# Fitting a helical minibinder to a PhoH-like protein

This site on a PhoH-like protein mixes nonpolar side chains with charged residues and exposed loop backbone. The chemical problem for a binder is to cover the greasy surface without burying polar groups that have no partner.

Target sequence: MRHSNRQARQDRRKDKFSAGRQVTPKAEPELKKPITPKGRFQKDLLNAIHQHQAVFVNAPAGTGKTFVVMSTAIDWLKQGKIDKIILSRPTVGMGNSIGLLPGTIREKFEPFLAALVQVVKDRYGHGFYETQLGCGNIEFVPLEYVRGRSFENAVVIVDEFQNTDIETAYTIMTRTGEGSKLYCLGDISQNDMKSRETGLNWAIEFIDRHELFDFADYVEGTSDDIVRSDLCKAVVKAREKDLEG

The starting minibinder, 74 residues long: GMSEEDEKALQVFIKIMEKFFKSQFNLFKEKGASKEALKQFKKEFKELVKKFAKLFGDDDDNDEFDDFVDDFPV

This is the structural model for those sequences.
């Protein structure tokens, strides 16, 4: 009475051994060319999301904040460390717009979808998404639905978080709860709301003032941390080639 | 000419977009969006998916996604 589950486990074991240990050649320090440390913000972000249940990120576009967080969550999903990834964003800054204008959907979702496309292309090659398709393990959820639910064994990623109010930020922090991780990404300078006090800058100040660093962290980037994602670089280079004719 | 990996990645992308469209469409309908707003949302969402499918090397043939969207009543 053999089970097909034993065969599946044996098949997984065949994937494990190929990371050649690379003994570095004799370490010889060399003079370094001047390099803008484009990995410093991303290194701090990676450390924060590995060490804290909740992380709030304030950084400009082009720093790779969404790509780093999404790629890490995908790795955890592949490793079986989490069951689900919830991707969300506020629709129109206040979370209550039901009117649509031509072009509005494209403008609000395009950057988030670009990050998703990059993750899908980078992580496809091992049948991962074929295994995950049947279960809805990666899901886009309107922010209104995230506020009203608790998620178990999931990573919740909220983009454009500068477009939330304080009540929304507080509610999300309290309801994504135990067994889940919360990553809220934004750029305070891109605030589309009436008030300058948004959920993102409130959350950062709240964590700092109350010293909540056992549970949460925040990571800030500046224009010095701007890099190009591989997708953004490819698109920018292609457009530059088109314009040069 | 899409590669086999690009075709599989496109299929995963399309499945994710189907789930996202359904969730977002149902929210707008429950919140009382007009028929005109729902029609515009369907149109813009199809256009958005076509734009991103081109990044996989798709030749603009994604009738299955358009049919999926069109099955949602306004």
């Amino acid at each position: 009475m053999r089970h097909s589950n034993r065969q599946a486990r044996q098949d997984r074991r065949k994937d494990k051994f190929s990371a050649g240990r690379q003994v570095t050649p004799k370490a010889e320090p060399e003079l370094k060319k001047p390099i803008t440390p484009k990995g410093r913000f991303q290194k701090d972000l990676l450390n924060a999301i590995h060490q804290h249940q909740a992380v709030f990120v304030n950084a400009p576009a082009g720093t790779g904040k969404t790509f780093v967080v999404m790629s890490t969550a995908i790795d955890w999903l592949k490793q079986g460390k989490i069951d689900k990834i919830i991707l969300s964003r506020p629709t129109v800054g206040m979370g209550n717009s039901i009117g649509l204008l031509p072009g509005t959907i494209r403008e609000k979702f395009e950057p988030f979808l670009a990050a998703l496309v990059q993750v899908v292309k980078d992580r496809y090659g091992h049948g991962f998404y074929e295994t995950q398709l049947g279960c809805g393990n990666i899901e886009f959820v309107p922010l209104e639905y995230v506020r009203g639910r608790s998620f178990e064994n999931a990573v919740v990623i909220v983009d454009e978080f500068q477009n939330t109010d304080i009540e929304t930020a507080y509610t999300i922090m309290t309801r994504t709860g135990e067994g889940s991780k919360l990553y809220c990404l934004g750029d305070i300078s891109q605030n589309d709301m009436k008030s300058r006090e948004t959920g993102l800058n409130w959350a950062i100040e709240f964590i700092d003032r109350h010293e909540l660093f056992d549970f949460a962290d925040y990571v800030e980037g500046t224009s010095d941390d701007i890099v190009r994602s591989d997708l953004c670089k490819a698109v920018v280079k292609a457009r530059e080639k088109d314009l040069e004719g | 000419g899409m590669s086999e990996e690009d075709e599989k990645a496109l299929q995963v992308f399309i499945k994710i977009m189907e789930k996202f469209f359904k969730s977002q469409f149902n929210l707008f309908k429950e919140k009382g969006a007009s028929k005109e707003a729902l029609k515009q949302f369907k149109k813009e969402f199809k256009e958005l998916v076509k734009k991103f499918a081109k990044l996989f090397g798709d030749d603009d043939d994604n009738d299955e996604f358009d049919d999926f969207v069109d099955d949602f009543p306004v």

Structures and outcomes alike came from computational prediction, and none was confirmed by experiment. Each design was made from the running best, and every replacement was in the binder.

## The nonpolar faces of both helices

The first design combined Phe20Leu in helix 1 with Leu55Gln in helix 2. The old residues had no assignable contacts, because the starting binder could not be placed reliably. The pair was predicted to strengthen binding and became the running best. Leu20 lay against target Ile138, Glu139 and Phe140, while Gln55 touched target Val117 and made a backbone hydrogen bond to Lys121. Leucine may have fitted against the strand more easily than a ring, although neither replacement was tested alone.

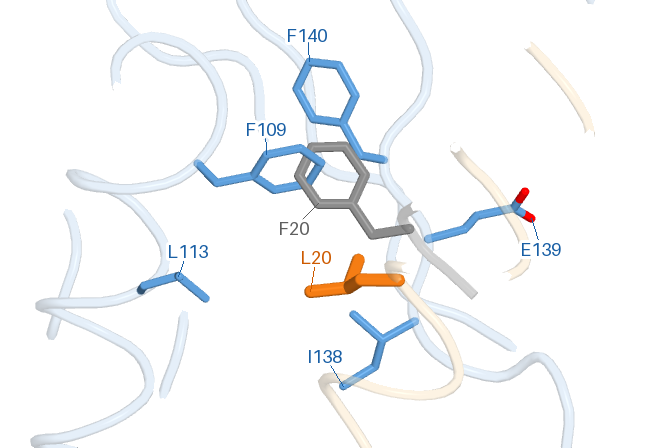
Phe20Leu beside target Ile138, Glu139 and Phe140, with the old side chain gray, the new one orange and target residues blue. The close-ups each come from a single predicted structure, whose polar contacts are dashed; a bond that most other predictions lack is treated as absent in the text.

Ala9Val and Glu44Trp changed residues that rested on target Val120 and Pro102, respectively. By the model, this design was far less likely to bind. It had no dependable placement, perhaps because one or both sites lacked room for more bulk.

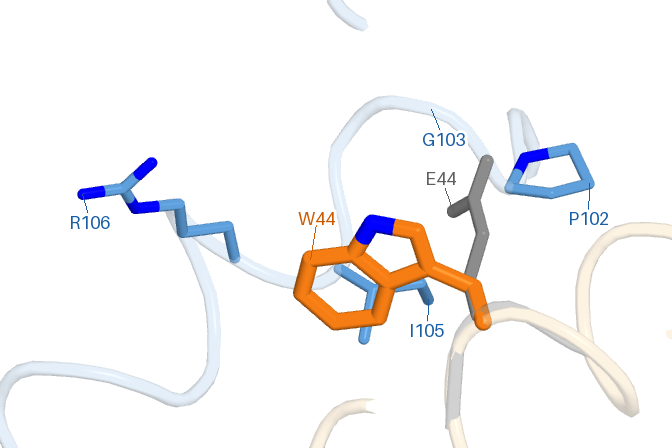
Glu44Trp near target Pro102, Gly103, Ile105 and Arg106.

Next came Ala9Leu, Val12Tyr, Lys15Arg and Lys19Trp. Ala9 and Val12 had shared target Val120, with Val12 also reaching target Tyr124. Lys15 had no regular partner, and Lys19 touched target Leu133 and hydrogen-bonded to the Gly134 backbone. The set was predicted to be very damaging. No clear binding mode remained, and four enlargements on one helix may have prevented a close approach.

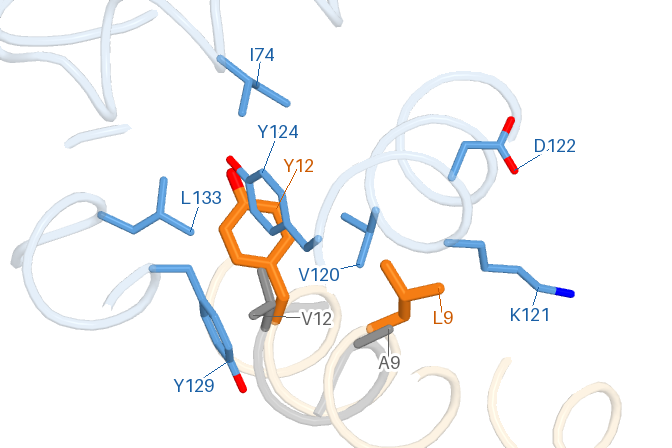
Val12Tyr and Ala9Leu with target Val120, Tyr124 and Tyr129.

Ile16Leu, made alone, altered a side chain nestled among target Leu116, Leu133 and Ile138. Predicted binding strengthened greatly, and the replacement was carried forward. Leu16 kept only target Leu133, while binder Phe28 gained target Ile98. Since the two residues are isomers, the benefit probably came from shape or from leucine's greater preference for helices. The contacts alone did not explain it.

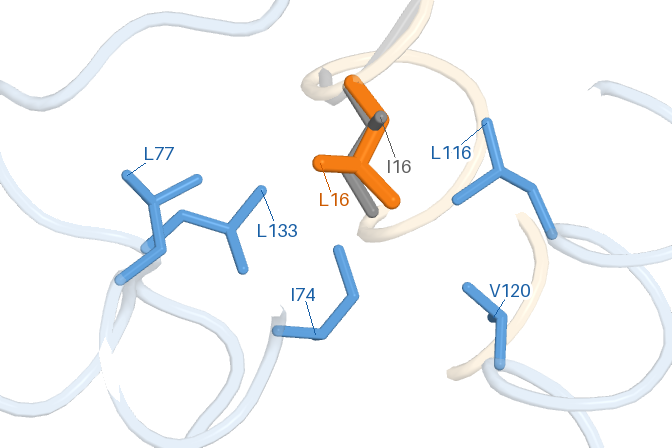
Ile16Leu among target Leu116, Val120 and Leu133.

Glu7Pro, Ala37Lys, Glu44Phe and Phe52Gln were tried together. Glu7 had no consistent contact, Ala37 met target Leu100, Glu44 met target Ile105, and Phe52 covered target Glu110, Leu113, Ala114 and Val117. The combination was predicted to weaken binding severely, leaving no trustworthy complex. A proline within a helix and a polar amide on a largely nonpolar patch were both plausible causes, but could not be separated from the other changes.

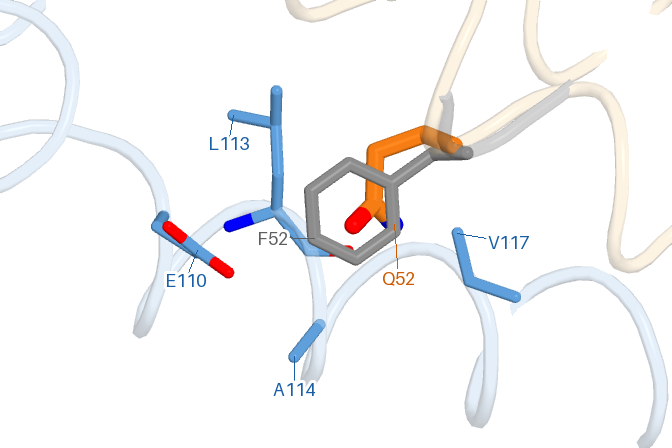
Phe52Gln facing target Glu110, Leu113, Ala114 and Val117.

## Around target Leu133

Leu16Lys changed a residue in contact with target Leu133, and the accompanying Asp61Leu changed a loop residue with no lasting contact. Binding became much less likely in the model, which found no convincing arrangement. The cost of burying lysine's charge among nonpolar groups was the likelier explanation.

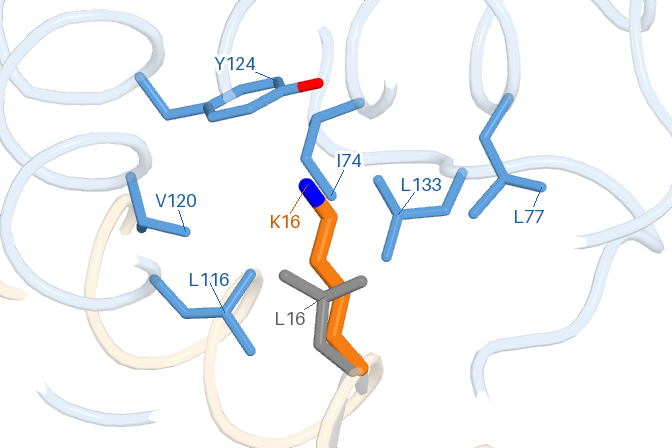
Leu16Lys with target Leu116, Val120 and Leu133.

Another design paired Lys19Glu with Lys31Gln. Lys19 had touched target Leu133 and Gly136, hydrogen-bonding to the glycine's backbone, and Lys31 had lain along target Ile98 and Tyr145. The pair was predicted to be strongly damaging. Gln31 hydrogen-bonded to target Tyr145, but Glu19 only grazed target Gly136, Asn137 and Ile138. Glutamate is shorter than lysine and cannot donate a hydrogen bond to a carbonyl, which may have contributed.

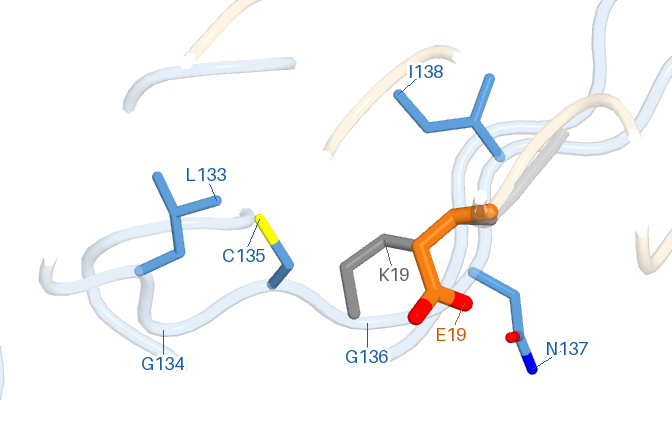
Lys19Glu beside target Leu133, Gly136, Asn137 and Ile138.

## The target's central helix and neighboring strand

Gln24Glu and Phe52Leu followed. Gln24 had touched target Phe109 and Phe140, with a hydrogen bond to the latter's backbone, while Phe52 still covered the patch around target Leu113. This design was predicted to be advantageous and became the running best. The binder shifted, with Glu24 retaining only target Phe109 and Leu52 only target Leu113. Helix 1 gained contacts with target Tyr124 and Cys135 and lost others, so the benefit may have come from the overall reseating.

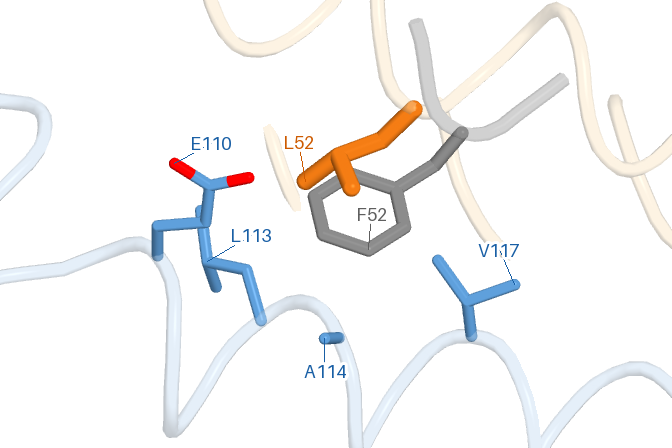
Phe52Leu against target Glu110, Leu113, Ala114 and Val117.

Phe28Leu, at a contact with target Met94, was then combined with the reversal Leu52Phe, at target Leu113. The pair was predicted to be tolerated, with essentially no change, and was not kept. Phe52 recovered its broader footprint, while Leu28 made no stable contact. Either the effects canceled or neither mattered much.

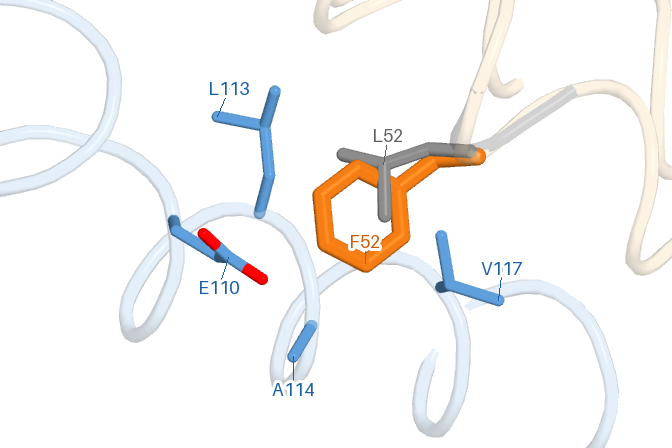
Leu52Phe with target Glu110, Leu113, Ala114 and Val117.

Leu27Ala trimmed a side chain that touched target Thr91, Pro142 and Tyr145. Predicted binding stayed about level, so the running best stood. Ala27 still reached target Pro142, binder Leu20 gained target Phe112, and binder Glu24 gained target Arg89. Those additions may have offset the lost surface.

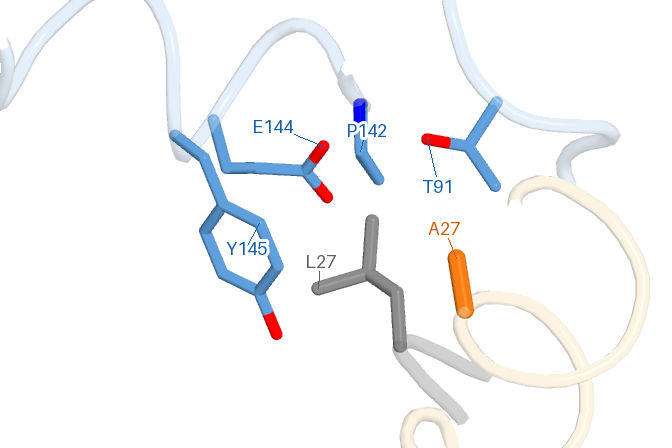
Leu27Ala near target Thr91, Pro142 and Tyr145.

Leu27Ala then returned alongside Gln55Leu, Asp60Gly and Phe72Leu. Leu27 had the same partners as before, Gln55 touched target Val117, and the two loop residues had no persistent contacts. By the model, this design was more likely to bind, and all four replacements were kept. Ala27 met target Thr91 and Pro142, and Leu55 preserved both the target Val117 contact and the backbone hydrogen bond to Lys121. Since Leu27Ala alone had been neutral, the gain probably involved the others. Leucine may have suited the valine better, though loop effects could not be excluded.

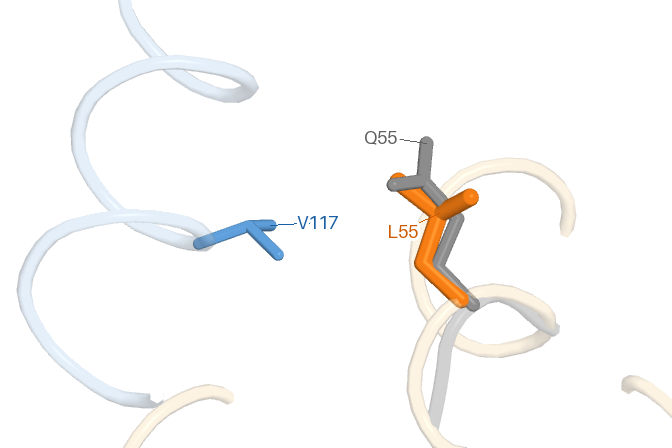
Gln55Leu next to target Val117.

## From the target's Pro102 loop to Glu110

Leu20Trp was paired with Glu44Leu. Leu20 had sat among target Phe112, Leu113 and Phe140. Glu44 had touched target Pro102 and Ile105 and hydrogen-bonded to the backbone of Gly103, Thr104 and Ile105. A steep weakening of binding was predicted, with no reliable complex. Leucine cannot accept hydrogen bonds through its side chain, and tryptophan may have overfilled its pocket.

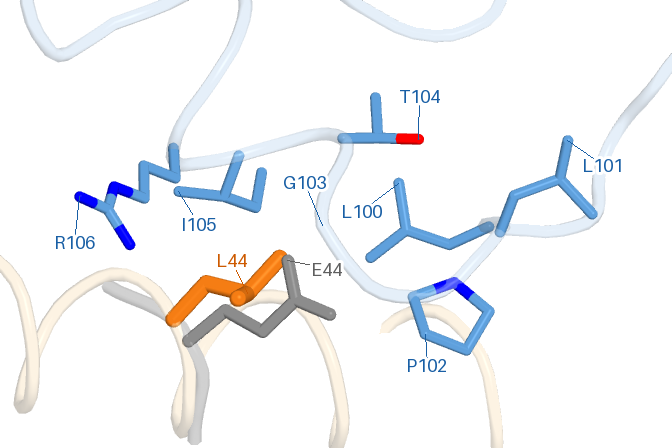
Glu44Leu at target Pro102, Gly103, Thr104 and Ile105.

Phe45Tyr added a single hydroxyl to a ring lying against target Ile105 and Phe109. That alone was predicted to be highly damaging. The binder no longer had a well-defined position, suggesting that this nonpolar contact offered the hydroxyl neither space nor a partner.

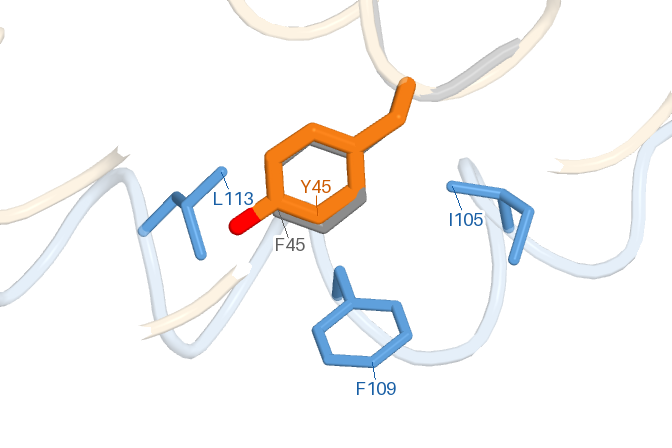
Phe45Tyr with target Ile105, Phe109 and Leu113.

Lys51Met removed a charge that formed a salt bridge with target Glu110 but also sat near the positive target Arg106. The model made this design far less likely to bind and could not place it with certainty. The salt bridge apparently outweighed any repulsion from the arginine.

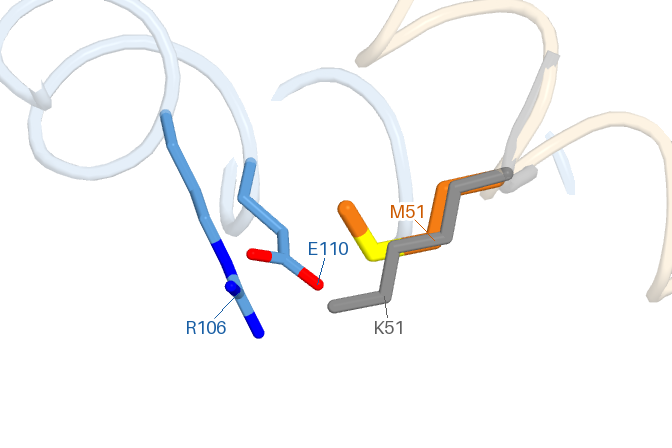
Lys51Met near target Arg106 and Glu110.

## The nonpolar surface around target Phe140 and Val117

Leu16Ile, Leu20Phe, Ser23Ala and Leu52Tyr came together. Binder Leu16, Leu20 and Ser23 all touched target Phe140, with the serine hydrogen-bonded to its backbone, and Leu52 touched target Leu113. The set was predicted to weaken binding greatly. Yet Phe20 reached target Arg89 and Phe109, and Tyr52 spread across the target helix and hydrogen-bonded to its Glu110. Broader contact was evidently insufficient. Losing the serine's hydrogen bond and undoing Ile16Leu were plausible costs.

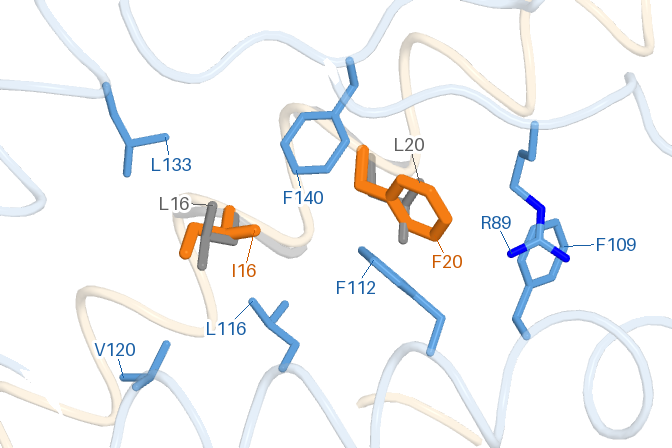
Leu20Phe and Leu16Ile among target Phe109, Phe112, Leu116, Leu133 and Phe140.

Ala9Leu, Lys51Arg, Leu52Ala and Phe56Met altered, respectively, a glancing contact with target Val120, the salt bridge to Glu110, and contacts with Leu113 and with Val117 and Lys121. The predicted damage was large, and no credible complex emerged. Crowding at binder position 9 or thinner packing along helix 2 could have been responsible.

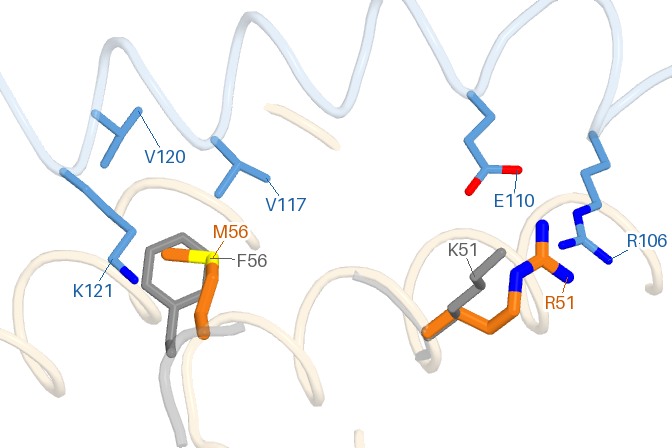
Phe56Met and Lys51Arg with target Arg106, Glu110, Val117 and Lys121.

Leu16Trp enlarged a residue touching target Leu133 and Phe140, while Phe45Ala removed the ring lying on target Ile105 and Phe109. This design was much less likely to bind, by the model, and its placement was uncertain. It may have overfilled one site while leaving a cavity at the other.

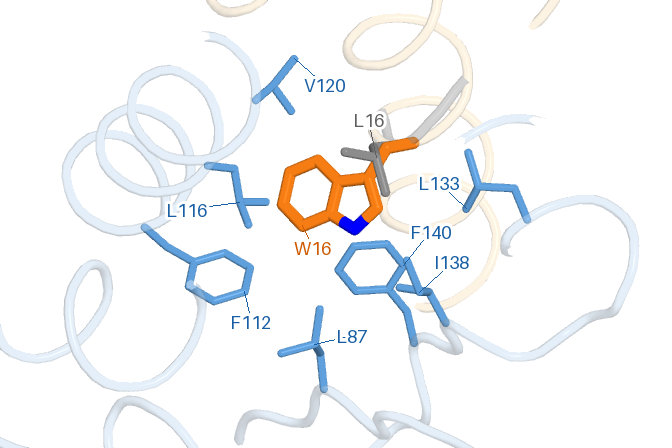
Leu16Trp among target Phe112, Leu116, Leu133 and Phe140.

## What this target wants from a binder

The overall best was the design that added Leu27Ala, Gln55Leu, Asp60Gly and Phe72Leu. It also carried Ile16Leu, Phe20Leu, Gln24Glu and Phe52Leu, with position 55 back at its original leucine. It was predicted to be far more likely to bind than the start, with a confidently modelled interface.

Its sequence: GMSEEDEKALQVFIKLMEKLFKSEFNAFKEKGASKEALKQFKKEFKELVKKLAKLFGDDGDNDEFDDFVDDLPV

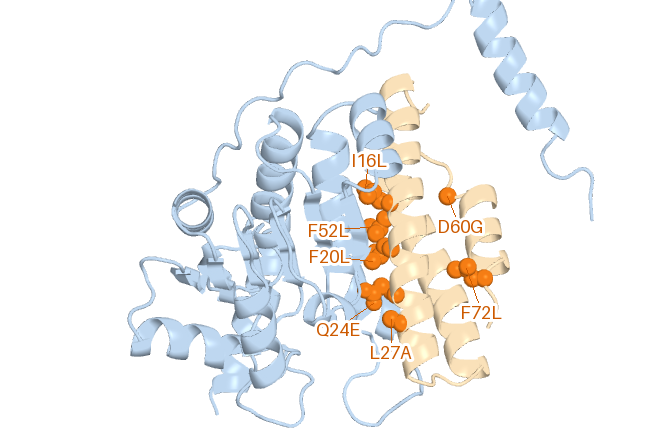
The whole complex, with the target pale blue, the binder pale orange and side chains that differ from the start as orange spheres.

The predictions favored leucines at binder positions 16 and 20 against the surface around target Phe140, phenylalanine at 45 against target Ile105 and Phe109, and lysine at 51 opposite target Glu110. Single replacements supported positions 16, 45 and 51, whereas position 20 changed only in combinations. Binder Phe41, Leu48, Leu52, Leu55 and Phe56 extended the nonpolar face, and alanine sufficed at 27.

With less direct evidence, the predictions also favored polar partners for the target's backbone, namely binder Glu44 at target Gly103 to Ile105 and binder Ser23 at target Phe140, along with lysine at binder position 19. They disfavored a hydroxyl on the ring at 45 and loss of the charge at 51. Designs with added bulk at 9, lysine or tryptophan at 16, aromatic rings at 20 or hydrophobic residues at 44 also fared poorly in the model, though always in company with other replacements.